Biochemist: The target is a fimbrial chaperone from Escherichia: MSCRLQFRTRIKLFYRPAGLKGDIKSSPGELRFTRNGKQIKIDNPTVFNITFSDVFINGHEIEKSGMVPAKGSLNINLPAGVNSASQIKYNTINDFGSSGEYLTREIN

The starting minibinder is: MPTYIFGPPGDGPEAAAEVDVDYDLRDPTRVSVRFVRFEQELSPAYRRRVEREGTPFLKREFADMIRRLQ

Here is the predicted structure of the unmutated complex.
């Protein structure tokens, strides 16, 4: 019987230079949402990566929307049967791995 | 998946990466770090910077963990 003393673990590294300007706590509120057909484009004008926890459009939960890169964008698909999308409700994951408070924004 | 935040001096956009770390509980100096993927598009130079600076940070974090378990 062998005793296991060697391990492999997969981790997530956030590389966040100390000279980076901006307020990480307010960054989830800076996201902008635009509808393009069956997709919603999510723009992140901040210098921080923003990871979604829960996302709802017209009452429908969007499964695992992912991360919106700093100074980048993410596209998500509207669920089948969702024809109206005027608002999005979401929260994000903070530095401690916990979900933050819900935010509501207009989809333009 | 455990999360690590590394804030070295300097400037540049925040980057996120998935990293495999191999380690041996018998020897805190035997920690191997391999960047698997970046979660965003970055210039080759910036990816190299993140890997170069992030590797010793992770080696120290895991070495400290191993020493606490001994």
């Amino acid at each position: 019987m062998s005793c296991r003393l060697q391990f492999r673990t997969r981790i997530k590294l956030f590389y966040r230079p100390a000279g980076l300007k901006g307020d990480i706590k307010s960054s989830p509120g800076e996201l902008r949402f635009t509808r393009n057909g069956k997709q919603i484009k999510i723009d992140n004008p901040t210098v921080f990566n923003i990871t979604f926890s829960d996302v709802f459009i017209n009452g429908h939960e969007i499964e695992k929307s992912g991360m919106v890169p700093a100074k980048g964008s993410l596209n998500i698909n509207l669920p089948a049967g969702v024809n109206s999308a005027s608002q999005i409700k979401y929260n994000t994951i903070n530095d401690f791995g916990s979900s933050g408070e819900y935010l509501t924004r207009e989809i333009n | 998946m455990p999360t690590y935040i590394f804030g070295p001096p300097g400037d540049g956009p925040e980057a996120a990466a998935e990293v495999d770390v191999d380690y041996d509980l018998r020897d805190p100096t035997r920690v191997s770090v391999r960047f698997v993927r970046f979660e965003q598009e970055l210039s080759p130079a910036y990816r190299r910077r993140v890997e170069r600076e992030g590797t010793p940070f992770l080696k120290r974090e895991f070495a400290d963990m191993i020493r606490r378990l001994q």

Structural biologist: Every structure and outcome here comes from computational prediction, not from measurement.

Biochemist: Binder P2 rests on target I11 and makes a backbone hydrogen bond with K12. P2F: keep or toss?

Structural biologist: Either; predicted binding barely moves, so the starting design remains the running best. F2 keeps the backbone bond but leaves I11, a contact that seems dispensable.

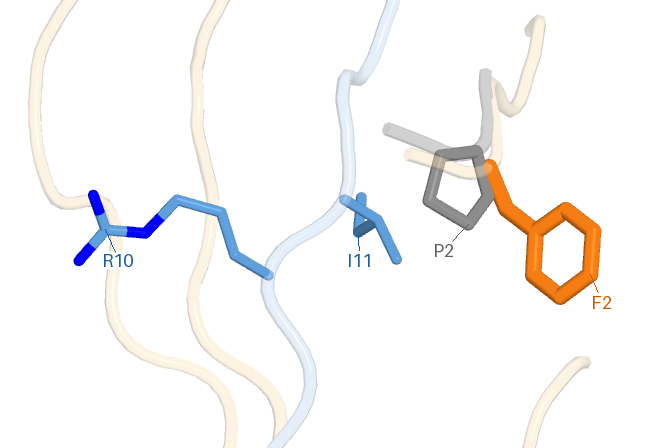
P2F beside target R10 and I11, with the old side chain gray, the new one orange and target residues blue. Throughout, dashed lines are the polar contacts of just the one model drawn; the discussion ignores those that don't recur across predictions.

Biochemist: F57, in the binder's helix, touches target L13. Does F57H make a better or worse binder?

Structural biologist: Neither; the prediction is comparable. H57 finds no lasting target contact, suggesting the phenylalanine contributes little.

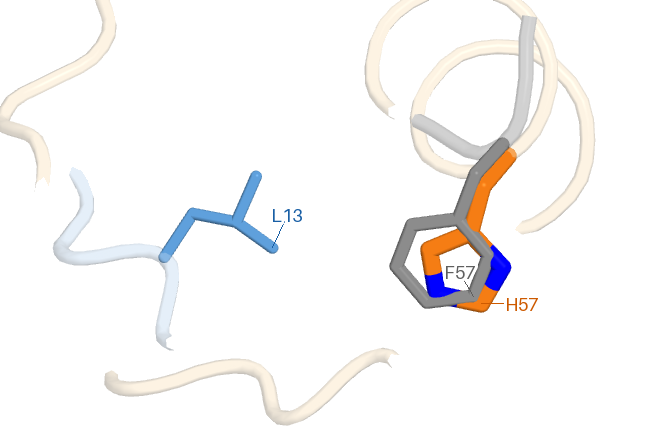
F57H with target L13.

Biochemist: A16, on the binder's second strand, meets target F14 and M67. Is A16E worse than the running best?

Structural biologist: No, it is predicted to be equivalent. E16 gains a salt bridge to target K12 and a hydrogen bond to N49 but loses M67. The cost of shedding water may offset the new polar contacts.

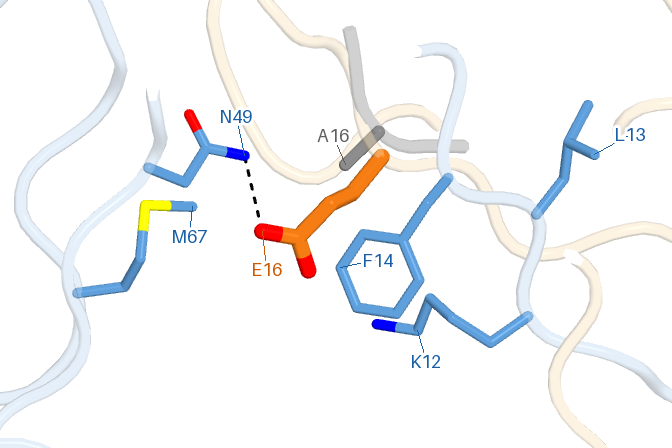
A16E among target K12, F14, N49 and M67.

Biochemist: Binder loop residue E39 forms a salt bridge with target K12, and F57 touches L13. Keep or toss E39D+F57L?

Structural biologist: Either; modelled binding is much the same, so we carry neither forward. D39 preserves the bridge and touches target M67. L57, like histidine, loses L13 at no evident cost.

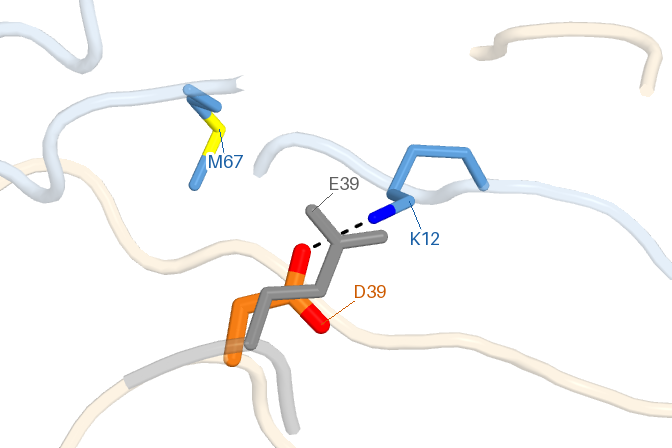
E39D with target K12 and M67.

Biochemist: I5, on the binder's first strand, lies against target F14 and D95. Better or worse with I5F?

Structural biologist: Neither, by prediction. The ring keeps both neighbors and reaches target R16, apparently to little effect.

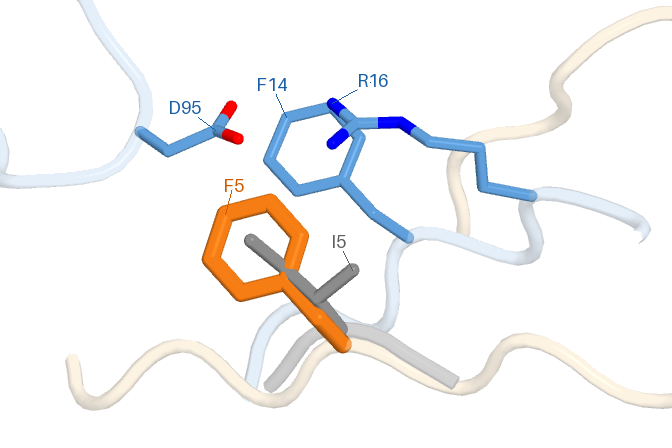
I5F with target F14, R16 and D95.

Biochemist: Binder loop residue L25 bonds to the backbone of target L5 and nestles against L5 and F7. Is L25I worse?

Structural biologist: No, computed binding is equivalent. Isoleucine makes the same contacts, so either hydrophobic shape seems to serve.

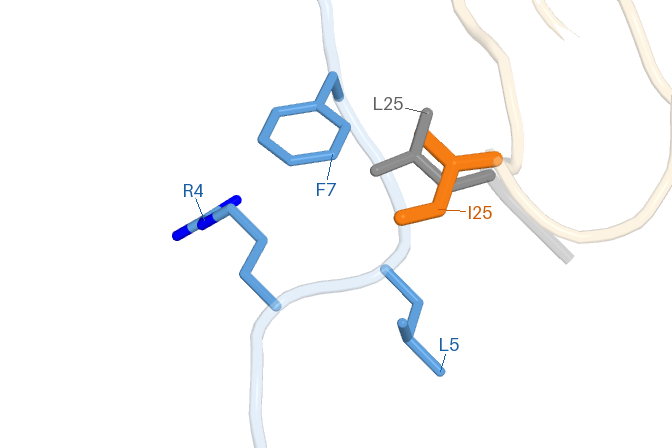
L25I with target R4, L5 and F7.

Biochemist: V19, on the binder's second strand, meets target I11 through both backbone and side chain. V19A: keep or toss?

Structural biologist: Either; the prediction hardly changes, and valine stays. Alanine retains both contacts with I11, which may be enough.

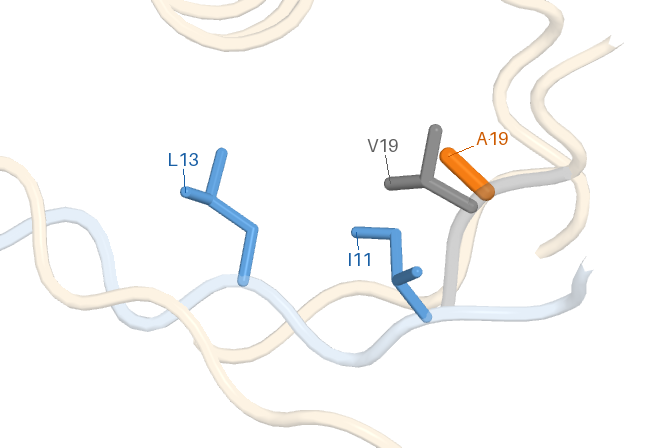
V19A with target I11 and L13.

Biochemist: Binder Y4, on the first strand, leans on target I11 and pairs with the backbone of K12 and F14. Does Y4E help or hurt?

Structural biologist: It is predicted to help, and becomes the running best. Yet E4 only grazes target F14. Binder P13 gains target V47, and binder V19 moves from target I11 to L13. The contacts don't explain the gain, though they suggest the interface has rearranged.

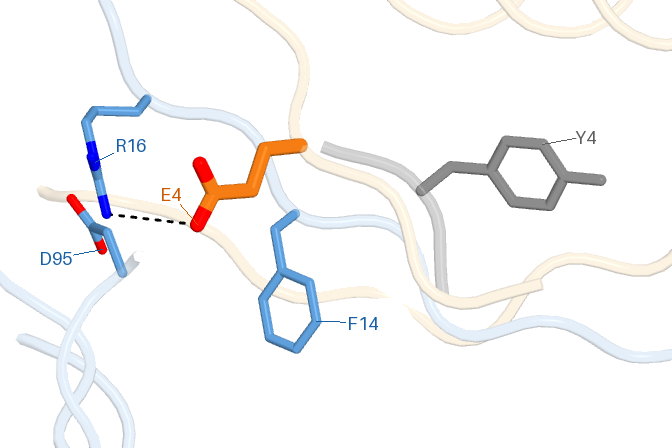
Y4E with target F14, R16 and D95, the old binder laid onto the new pose.

Biochemist: Binder V19 now touches target L13, while still bonding to the I11 backbone. Is V19A worse than this running best?

Structural biologist: No, it is predicted to be better, and we carry it forward. A19 keeps just the backbone bond, while binder F6 and G7 gain contacts with target R16. A smaller side chain may let the rearranged strands settle, which would explain why the same edit was neutral before.

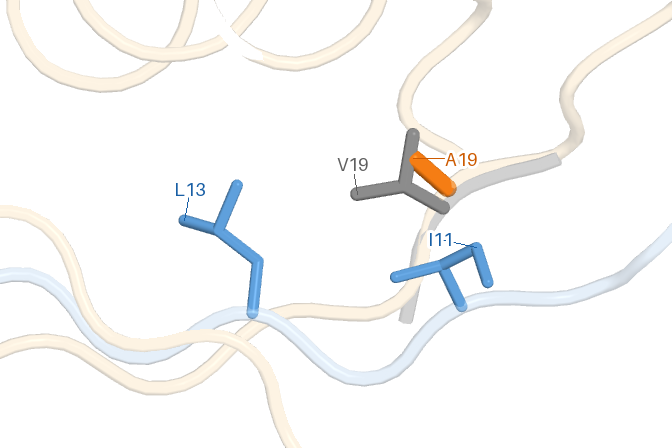
V19A in the Y4E background, with target I11 and L13.

Biochemist: Binder Y23, on the second strand, lies against target F7 and pairs with its backbone. Keep or toss Y23K?

Structural biologist: Toss; predicted binding worsens greatly. K23 scarcely reaches target Q6 and F7, and binder R26 loses target L5. A flexible, charged chain probably cannot anchor this hydrophobic end as the ring does.

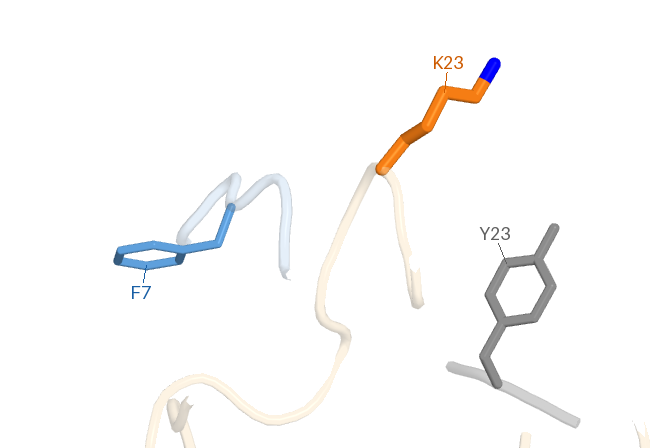
Y23K with target F7, the old binder laid onto the new pose.

Biochemist: On the same strand, E18 forms a salt bridge with target R10. Better or worse with E18Q?

Structural biologist: Neither; the prediction is comparable, and glutamate stays. Q18 hydrogen-bonds to R10, so a neutral polar partner appears sufficient.

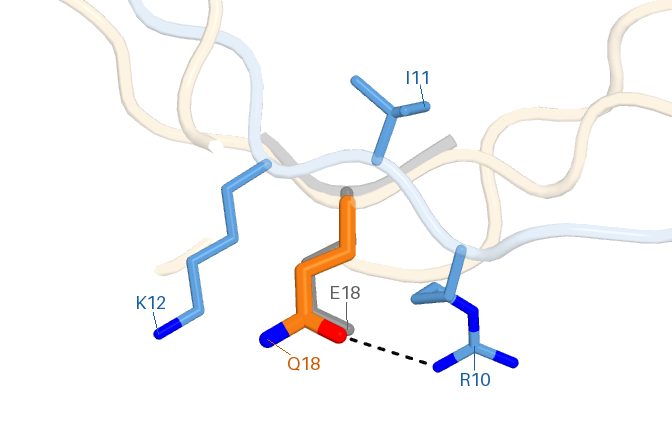
E18Q with target R10, I11 and K12.

Biochemist: Binder I5 now touches target L13 and Y15 and pairs with F14 and R16. Binder loop residue E14 forms a salt bridge with target R16, touches L20 and F48, and bonds to the backbone of V47 and N49. Is I5F+E14R worse?

Structural biologist: Yes, far worse in the prediction. R14 loses that network and puts a positive charge beside target R16, while F5 loses its backbone bond to R16. Repulsion is a likely cause, but neither edit is isolated here; I5F was neutral only in the earlier arrangement.

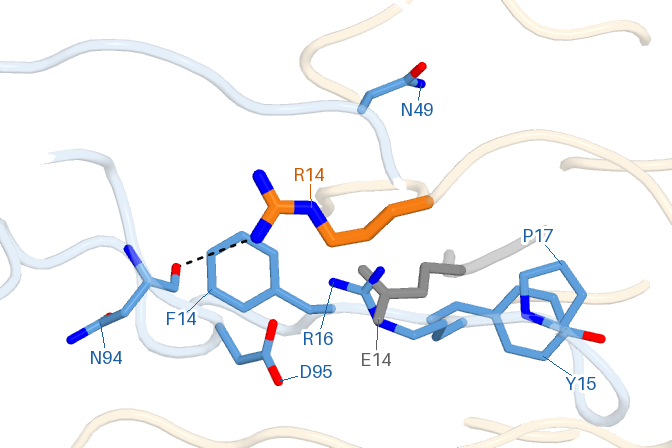
E14R near target F14, Y15, R16 and N49.

Biochemist: Binder A19 makes only its backbone bond with target I11. A19I: keep or toss?

Structural biologist: Toss; modelled binding worsens. I19 reaches target L13, but binder T3 loses its backbone bonds to target K12 and F14. As with valine, bulk here seems to hinder the first strand's fit.

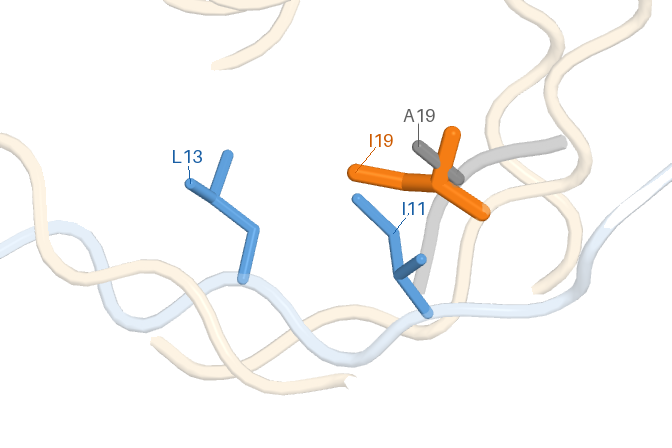
A19I with target I11 and L13.

Biochemist: Binder P2 now sits on target F14, and R49, in the helix, just brushes target Y15. Does P2F+R49Q make a better or worse binder?

Structural biologist: A better one, by prediction, and both edits join the running best. F2 lies against target K12 and F14, and Q49 hydrogen-bonds to Y15. Either could contribute; P2F alone was tried only before the rearrangement, so the credit can't be assigned.

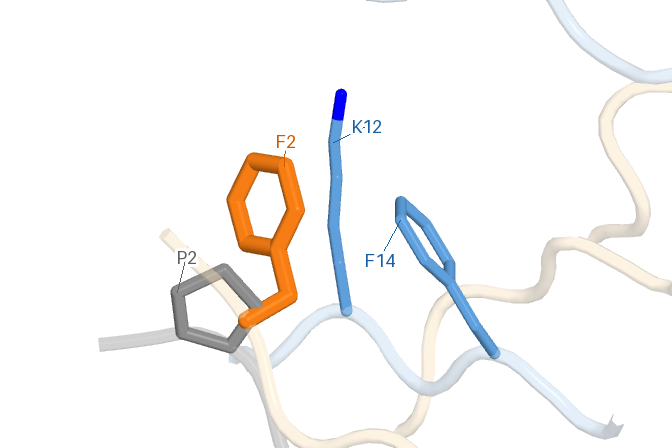
P2F with target K12 and F14.

Biochemist: Binder G7, on the first strand, makes backbone bonds with target R16 and A18. Is G7L worse than the running best?

Structural biologist: Yes, predicted binding is much worse. L7 touches target Y15 but forfeits both bonds, and binder P8 loses its bond to Y15. The pairing probably relies on glycine's small size or backbone freedom.

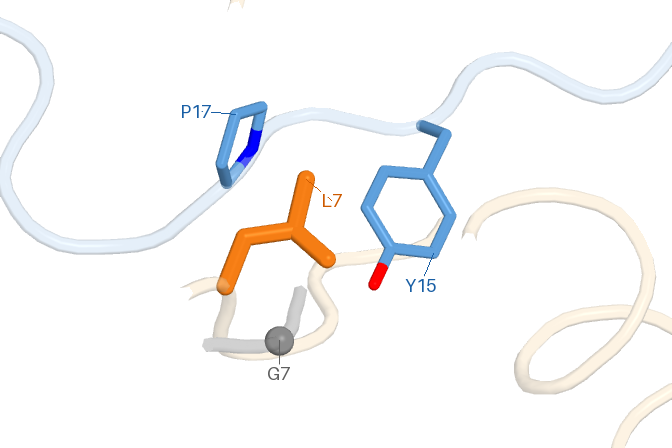
G7L with target Y15 and P17, the old binder laid onto the new pose.

Biochemist: Binder V21, on the second strand, pairs with the backbone of target T9. Keep or toss V21S?

Structural biologist: Toss; predicted binding falls sharply. No reliable bound arrangement emerges, so contacts can't explain it. Valine favors strands and hydrophobic packing, and serine may undermine both.

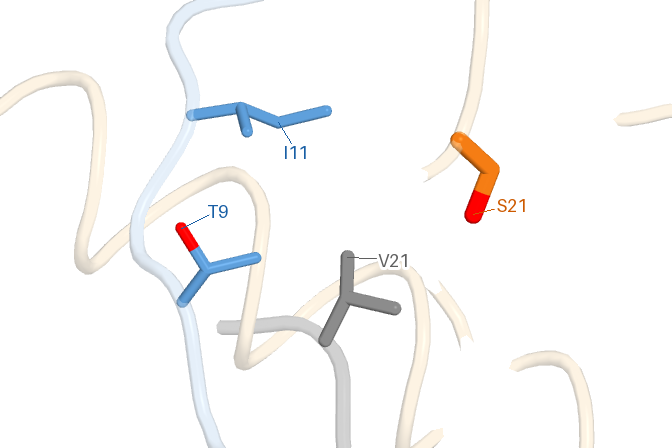
V21S with target T9 and I11, the variant laid onto the earlier design's pose.

Biochemist: L58, in the binder's helix, touches target L13. Better or worse with L58F?

Structural biologist: Far worse, as modelled. F58 still touches L13, but binder P8 and A15 lose hydrogen bonds to target Y15 and N49. The ring may be too bulky, displacing its neighbors.

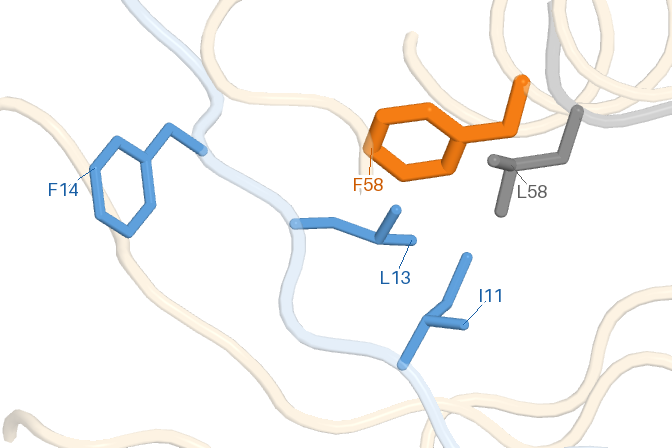
L58F with target I11, L13 and F14.

Biochemist: Which design is best overall?

Structural biologist: The one carrying P2F+Y4E+V19A+R49Q, predicted with a confident interface to bind far better than the start: MFTEIFGPPGDGPEAAAEADVDYDLRDPTRVSVRFVRFEQELSPAYRRQVEREGTPFLKREFADMIRRLQ

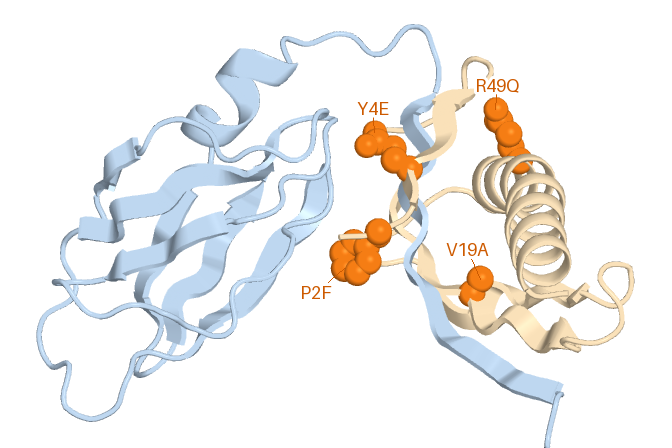
The whole final complex, with the target pale blue, the binder pale orange and side chains that differ from the start as orange spheres.

Biochemist: What does this target want from a binder?

Structural biologist: The predictions favor backbone pairing along its exposed strand. Binder positions 15 to 25 run along target Y15 to L5, while binder T3, I5 and G7 pair with target K12 to A18, the bonds of position 4 having passed to its neighbors.

For binder side chains, they favor glycine at 7, alanine at 19, valine at 21, a ring at 23, and leucine or isoleucine at 25. Leucine at 58 suits target L13. Acidic E4 and E14 meet target R16, and D20 and D22 meet R10 and R8, although those aspartates are untested. F2 and Q49 are favored as a pair, while 18 accepts a neutral amide, and 16 and 57 were tolerant in the starting design.

They argue against added bulk at binder 7, 19 or 58, serine at 21, lysine at 23 and, probably, positive charge facing target R16.